Interviewer: A tyrosine near the target's N-terminus lies against a cluster of nanobody side chains. The target is a cyanophage baseplate Pam3 plug gp18 domain-containing protein from Acetobacteraceae, and numbering is sequential along each chain.

Target: MIYTVPLQPTAAQSMTCPIAGLQCHIWLRQLSTGLYMDLTVGTEALLRGVVCQNGTNIIRNPASLLPGRLYFTDTQGADDPTFSGLGSRFLLHYEDDTS

Starting nanobody: QVQLVESGGGLVQPGGSLRLSCVASGFSFLDDPTISMGWFRQAPGKEREGLSRIMGGVDVLISYSDSVKGRFTISRDNAKNTVYLQMNSLKPEDTAVYYCARVTYDPRTRTYYYYWGQGTQVTVSS

The two are predicted to dock like this:
Amino acid sequence: MIYTVPLQPTAAQSMTCPIAGLQCHIWLRQLSTGLYMDLTVGTEALLRGVVCQNGTNIIRNPASLLPGRLYFTDTQGADDPTFSGLGSRFLLHYEDDTS
Amino acid sequence: QVQLVESGGGLVQPGGSLRLSCVASGFSFLDDPTISMGWFRQAPGKEREGLSRIMGGVDVLISYSDSVKGRFTISRDNAKNTVYLQMNSLKPEDTAVYYCARVTYDPRTRTYYYYWGQGTQVTVSS
């Protein structure tokens, strides 16, 4: 199943998402070099300062606590996400591994 | 005792609509925002297919399979502890038993656990 995480078109935001029955905290911030994500799963910081790229799974460790994939898509092309298009042009997806 | 009771199935013509309900008891969506609820179906001679998921507390996450995206809408009413599936533009291939399920993930065992309702029959035929 593929979920879309609701985002606002802002230069910085945070949210809590109950993904796969786990409480996840996402912090997104726009820097001059790209859009960066921190991810906490439960009490464990899984990602710190990871640059978000179009179509690339932001979760690089296959043994992570969070199953599946977390990635951006560009609805208008193949560009990396930037803050002004978040939630419309640039969508954040979570894809679980249920079959 | 956890219980899921589906209703709203029946016979409908192609192009028609139905609204399924799943009333949950023995747990509350408001008390546990990590609870995931899903709609599934099983046609004769086929494997059970996931259609839609809804999870979260204040901020909800929703998913649809490609086979129903744009035609089916999942929603919930937390006060009634009920999940709905609005089915529009129904086709004969939508004929199946429809199931509601509570879906949980155990990160220790990396296993999904399903608690199934009894199902409701949907038949799309002219």
């Amino acid at each position: 199943m593929i979920y879309t995480v609701p985002l606002q078109p802002t230069a910085a935001q945070s949210m809590t998402c109950p993904i796969a029955g786990l409480q996840c905290h996402i912090w997104l911030r726009q820097l001059s070099t790209g859009l960066y994500m921190d991810l906490t799963v439960g009490t464990e910081a899984l990602l710190r300062g990871v640059v978000c790229q179009n179509g690339t799974n932001i979760i690089r460790n296959p043994a992570s606590l969070l199953p599946g994939r977390l990635y951006f898509t560009d609805t208008q092309g193949a560009d990396d996400p930037t803050f002004s298009g978040l939630g419309s042009r640039f969508l954040l997806h979570y894809e679980d591994d249920t079959s | 005792q956890v219980q899921l009771v589906e209703s709203g199935g029946g016979l409908v013509q192609p192009g028609g609509s139905l609204r399924l309900s799943c009333v949950a008891s023995g747990f509350s969506f408001l008390d546990d925002p990590t609870i995931s609820m899903g709609w599934f179906r099983q046609a004769p001679g086929k494997e059970r297919e996931g259609l839609s998921r809804i999870m979260g507390g204040v901020d909800v996450l929703i998913s649809y399979s490609d086979s129903v995206k744009g035609r089916f809408t999942i929603s919930r009413d937390n006060a009634k502890n009920t999940v709905y599936l609005q089915m529009n533009s129904l086709k004969p291939e939508d004929t199946a038993v429809y199931y509601c399920a509570r879906v949980t993930y155990d990160p220790r065992t990396r296993t999904y656990y399903y608690y199934w309702g009894q199902g409701t029959q949907v038949t799309v035929s002219s």

What do the comparisons rest on?

Designer: Every structure and outcome reflects how a computational model sees the interface, and none is a laboratory measurement. Each candidate mutates the incumbent, the best nanobody so far, and is compared with it.

Interviewer: Take glycine 56 to leucine, in CDR2. The glycine grazes target Pro18.

Designer: It scores below the starting design, with no reliable placement on the target. The loop may need glycine's flexibility in this setting.

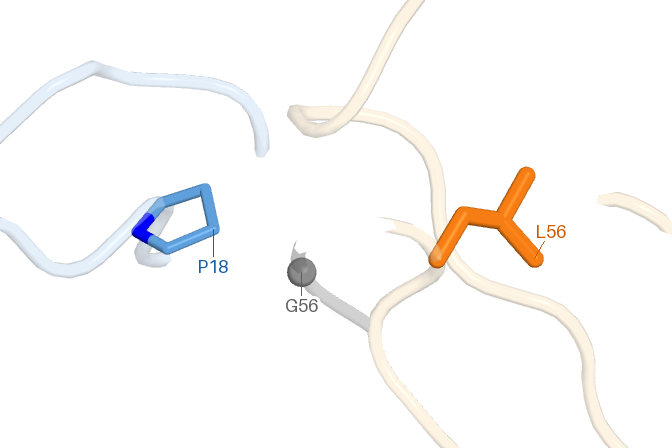
Glycine 56 to leucine is overlaid on the incumbent's pose near Pro18, with the old residue gray, the new orange and the target blue. These views use one predicted model apiece and draw its polar contacts as dashes; the text counts only contacts that most of the models share.

Interviewer: And aspartate 59 to isoleucine? That CDR2 aspartate only brushes target Thr16 and Pro18.

Designer: This scores far above the start and becomes the incumbent. Isoleucine settles against target Pro6, Met15 and Cys17, a nonpolar patch that probably suits hydrocarbon better than a charge. Binder Thr34 also reaches target Gln23.

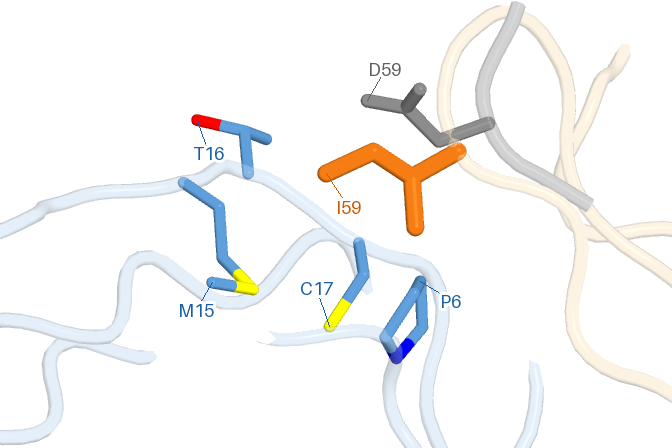
Aspartate 59 to isoleucine is shown with target Pro6, Met15, Thr16 and Cys17.

Interviewer: What about threonine 34 to isoleucine, in CDR1, against target Pro18, Gly21 and Gln23?

Designer: It is expected to help and is carried forward. Isoleucine keeps those neighbors and adds target Leu22, plausibly a good hydrophobic match. Other contacts shift, with target Ala20 now meeting binder Met55 instead of Tyr105.

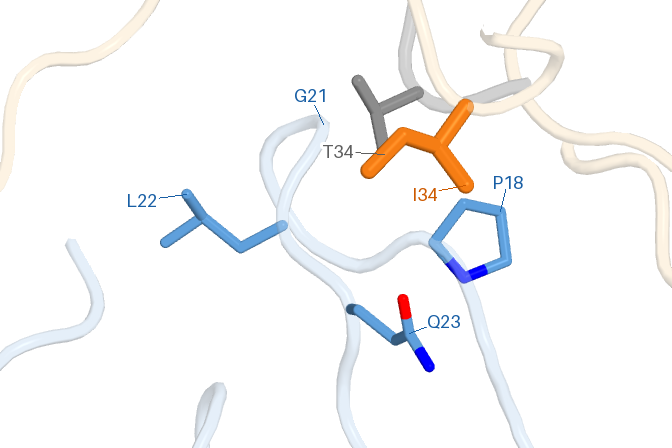
Threonine 34 to isoleucine appears with target Pro18, Gly21, Leu22 and Gln23.

Interviewer: In CDR3, tyrosine 112 to isoleucine? The tyrosine touches target Pro67 and Thr98 and hydrogen-bonds to Asp97.

Designer: That scores far below the incumbent. Only the Thr98 contact survives, suggesting that the hydrogen bond, the ring or both matter.

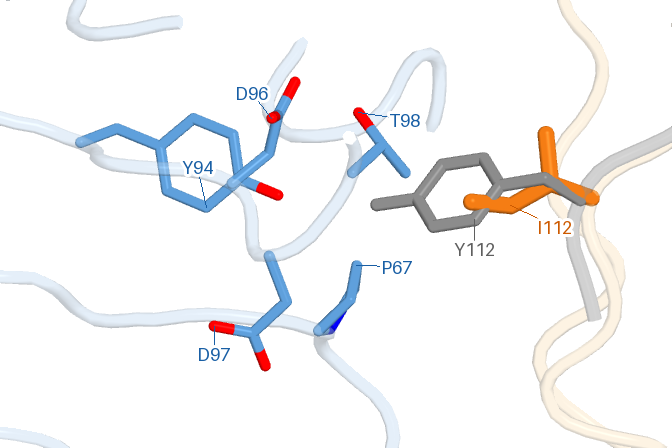
Tyrosine 112 to isoleucine is drawn with target Pro67, Asp97 and Thr98.

Interviewer: How does tyrosine 105 to histidine fare? This CDR3 ring rests on target Pro67.

Designer: It is expected to hurt. Histidine still meets Pro67, but a smaller, more polar ring may cover it less well. Some CDR2 packing also rearranges.

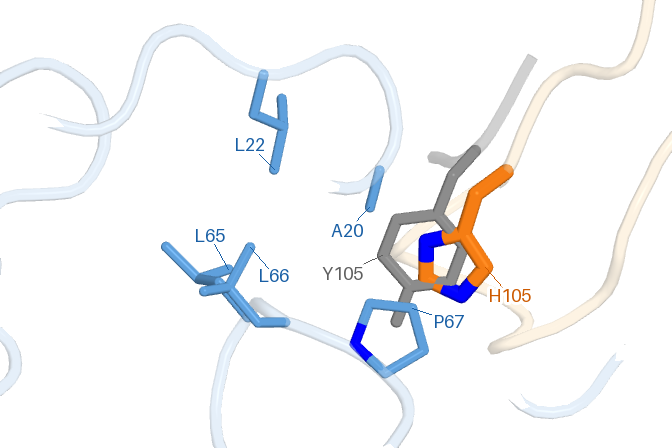
Tyrosine 105 to histidine appears with target Ala20, Leu22 and Pro67.

Interviewer: Consider arginine 53 to leucine with methionine 55 to phenylalanine, both in CDR2. The arginine lies against target Met1 and Tyr3, forms a salt bridge with Asp96 and hydrogen-bonds to Thr98. The methionine touches target Tyr3, Pro18 and Ala20.

Designer: Together they score far below the incumbent, without a dependable binding arrangement. Lost charge pairing or added bulk could be responsible, but the pair cannot separate them.

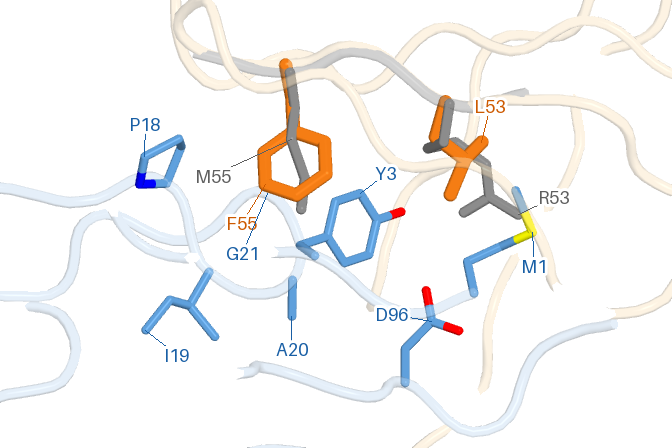
Arginine 53 to leucine and methionine 55 to phenylalanine are overlaid on the incumbent's pose near target Tyr3, Pro18 and Asp96.

Interviewer: What of glycine 56 to leucine with threonine 104 to valine? The glycine skims target Pro18, and the CDR3 threonine has no lasting target contact.

Designer: The pair scores above the incumbent and replaces it. Leucine still only skims Pro18, and valine finds no steady partner. Binder Val58 gains target Thr16, while binder Ile59 trades target Met15 and Pro18 for Cys17. These shifts do not clearly explain the gain. Leucine alone scores below glycine in a different background, so neither mutation can take the credit.

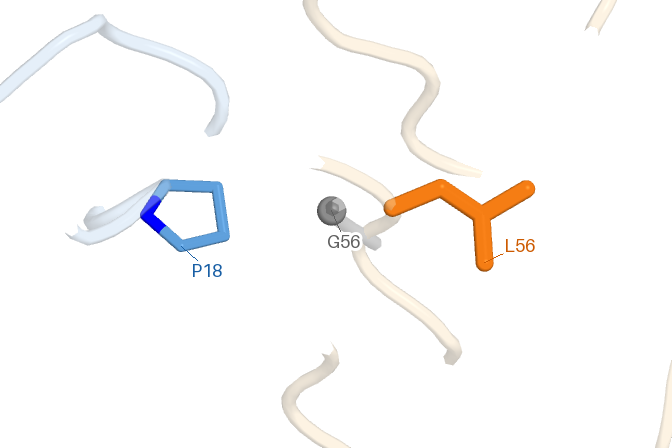
Glycine 56 to leucine is shown beside target Pro18.

Interviewer: Arginine 110 to glycine? This CDR3 arginine leans on target Ala63 and hydrogen-bonds to its backbone.

Designer: It is expected to hurt badly. The nanobody's placement becomes uncertain, perhaps because glycine removes an anchor and loosens the loop.

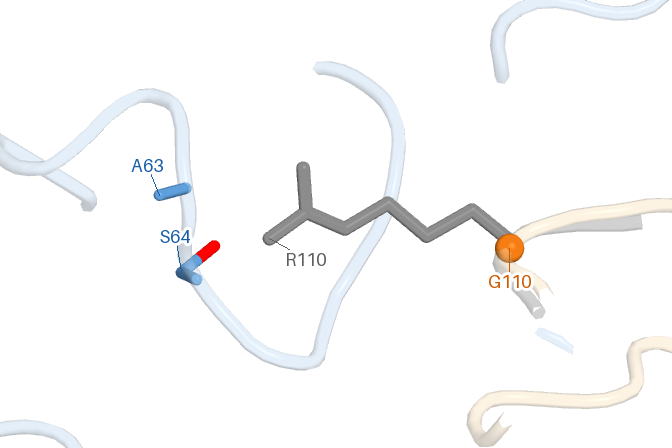
Arginine 110 to glycine is overlaid on the incumbent's pose near target Ala63 and Ser64.

Interviewer: Now arginine 53 to aspartate with proline 107 to lysine. The arginine pairs with target Asp96, and the CDR3 proline touches target Leu22.

Designer: This candidate scores far below the incumbent and has no convincing docked position. Aspartate could repel Asp96, and lysine may suit Leu22 poorly, though their shares are unknown.

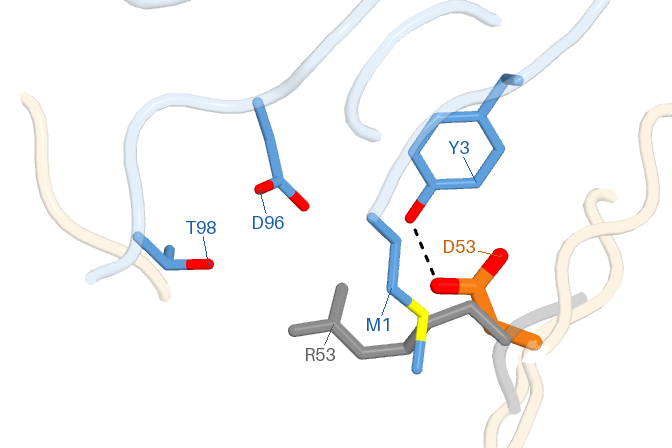
Arginine 53 to aspartate appears with target Met1, Tyr3, Asp96 and Thr98.

Interviewer: And tyrosine 105 to glycine, at the ring resting on target Pro67?

Designer: That is expected to hurt greatly. The position loses steady contact, and binder Tyr112 loses its bond to target Asp97. Binder Arg110 picks up target Pro67 and Asp97, apparently without making up for the missing ring.

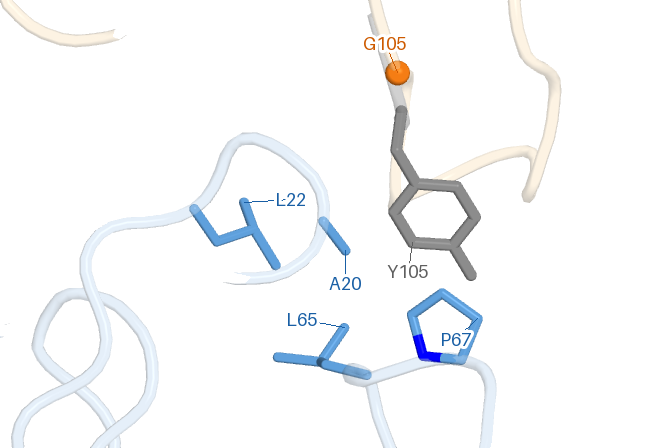
Tyrosine 105 to glycine is drawn with target Ala20, Leu22, Leu65 and Pro67.

Interviewer: Isoleucine 59 to serine, where isoleucine sits against target Pro6 and Cys17?

Designer: Serine scores below the incumbent. It hydrogen-bonds to the backbone of target Thr16, which seems a poor trade for nonpolar packing.

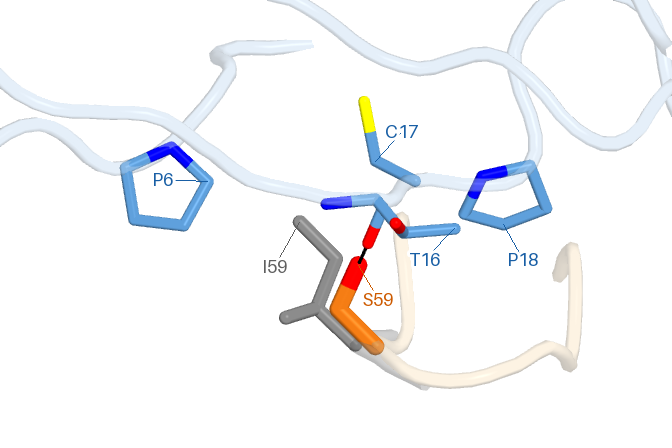
Isoleucine 59 to serine is shown with target Pro6, Thr16, Cys17 and Pro18.

Interviewer: What about arginine 53 to phenylalanine alone, amid target Met1, Tyr3, Asp96 and Thr98?

Designer: It scores far below the incumbent, and no trustworthy pose emerges. This isolates the position: a ring presumably cannot replace arginine's salt bridge and hydrogen bond.

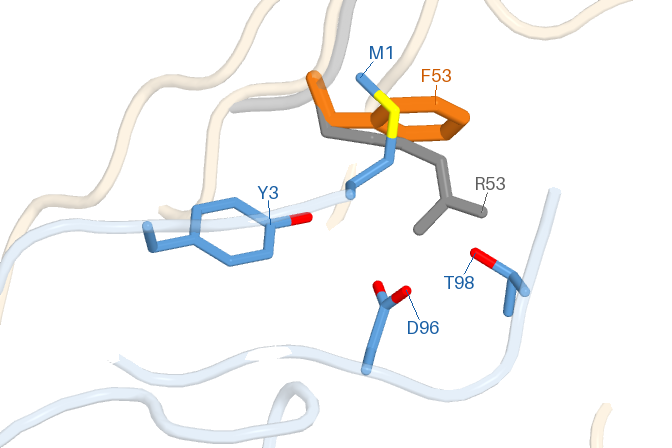
Arginine 53 to phenylalanine is overlaid on the incumbent's pose near target Met1, Tyr3, Asp96 and Thr98.

Interviewer: How about tyrosine 105 to valine, again starting from contact with target Pro67?

Designer: Valine is expected to hurt. It touches target Leu22 instead, and the bond from binder Tyr112 to target Asp97 disappears. Keeping some packing may explain why valine and histidine cost less than glycine.

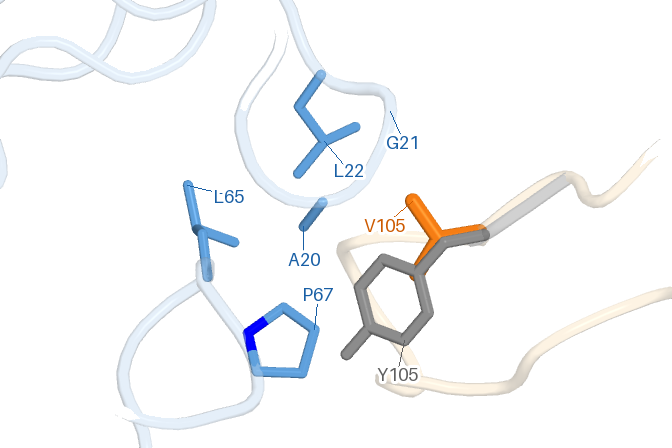
Tyrosine 105 to valine appears with target Ala20, Leu22 and Pro67.

Interviewer: Valine 58 to isoleucine, in CDR2 against target Thr16?

Designer: It scores about level, so valine stays. Isoleucine keeps the same contact, and its extra carbon seems to add nothing.

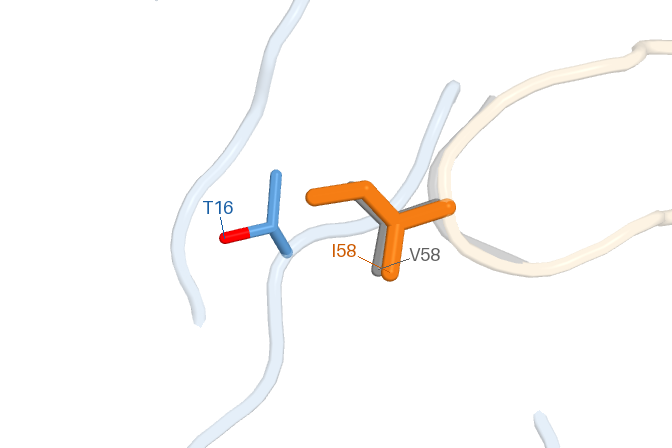
Valine 58 to isoleucine is drawn beside target Thr16.

Interviewer: Take leucine 61 to tryptophan. This CDR2 leucine meets target Tyr3 and Pro18.

Designer: Tryptophan is expected to hurt severely. The complex has no reliable geometry, possibly because the large ring cannot fit there.

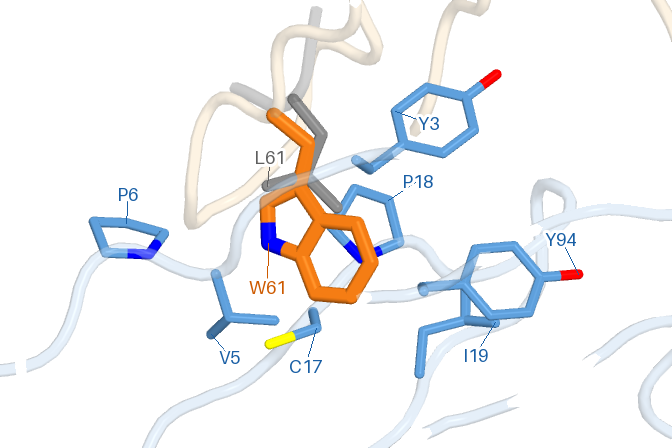
Leucine 61 to tryptophan is overlaid on the incumbent's pose near target Tyr3, Val5 and Pro18.

Interviewer: Proline 33 to alanine, where CDR1 just brushes target Gln23?

Designer: That is expected to make little difference, and proline stays. Alanine's contact is equally faint, consistent with a peripheral position.

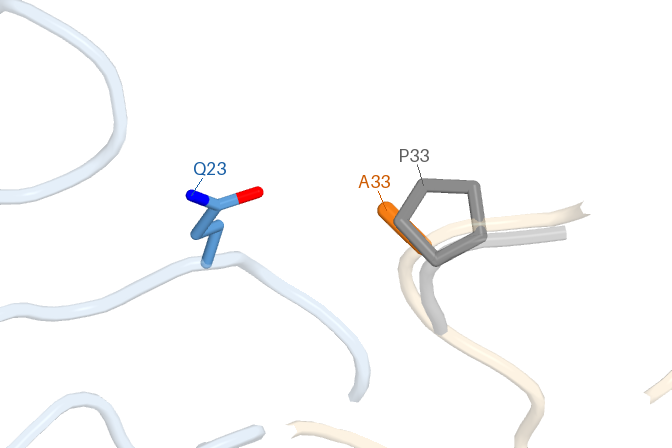
Proline 33 to alanine is shown near target Gln23.

Interviewer: And tyrosine 112 to histidine? The tyrosine hydrogen-bonds to target Asp97 and rests on Thr98.

Designer: The two roughly tie, leaving the incumbent in place. Histidine preserves both interactions, which probably explains why it is tolerated where isoleucine is not.

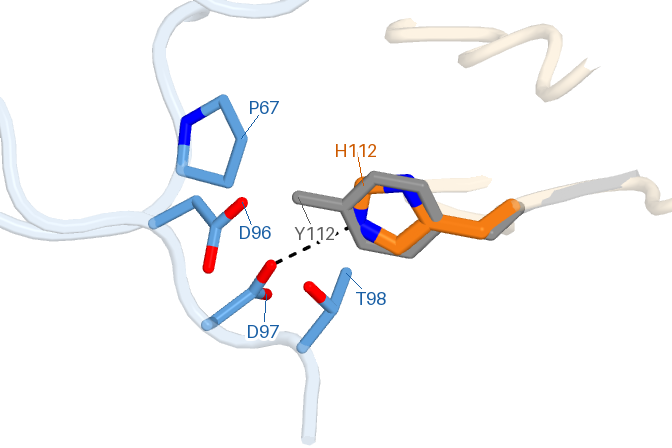
Tyrosine 112 to histidine appears with target Pro67, Asp96, Asp97 and Thr98.

Interviewer: What about leucine 61 to phenylalanine, at the contact with target Tyr3 and Pro18?

Designer: It scores far below the incumbent. The ring keeps both neighbors and adds target Val5, Pro6 and Cys17, so the contacts do not explain the drop. Taken with tryptophan, it suggests that aromatic bulk fits poorly.

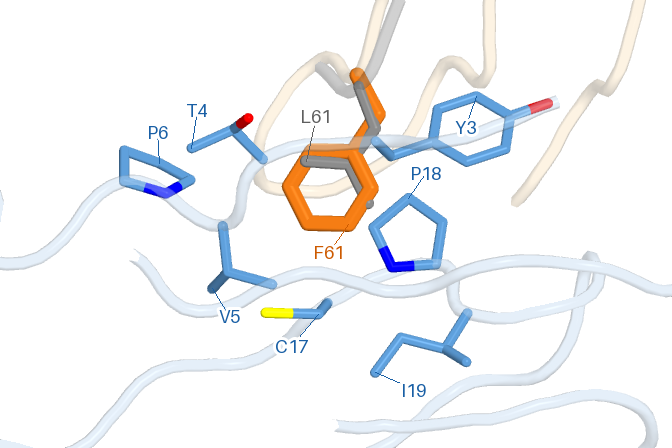
Leucine 61 to phenylalanine is drawn with target Tyr3, Val5, Pro6, Cys17 and Pro18.

Interviewer: Which candidate ranks highest overall?

Designer: The one combining aspartate 59 to isoleucine, threonine 34 to isoleucine, glycine 56 to leucine and threonine 104 to valine. It scores far above the start, with a confidently predicted interface.

Its sequence: QVQLVESGGGLVQPGGSLRLSCVASGFSFLDDPIISMGWFRQAPGKEREGLSRIMLGVIVLISYSDSVKGRFTISRDNAKNTVYLQMNSLKPEDTAVYYCARVVYDPRTRTYYYYWGQGTQVTVSS

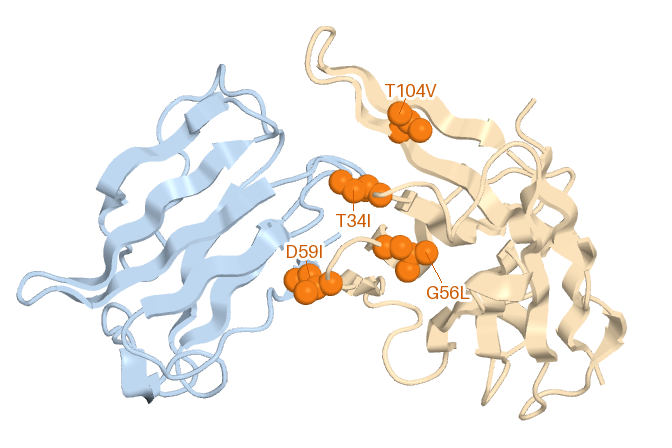
The whole complex shows the target in pale blue, the nanobody in pale orange and side chains changed from the start as orange spheres.

Interviewer: What does this target want from a binder?

Designer: The predictions favor nonpolar packing supported by polar anchors. Binder Ile34 covers the target loop around Leu22, and binder Ile59 meets target Pro6 and Cys17. Binder Met55, Leu61 and Ser63 gather around target Tyr3. For anchors, they favor binder Arg53 at target Asp96, binder Arg110 at the backbone of target Ala63, and a hydrogen-bonding ring, tyrosine or histidine, at binder position 112 facing target Asp97. Binder Tyr105 is the preferred cover for target Pro67.

In the nanobody, they disfavor removing those anchors, small polar side chains at 59, shrinking 105 and aromatic rings at 61, even one that touches more of the target.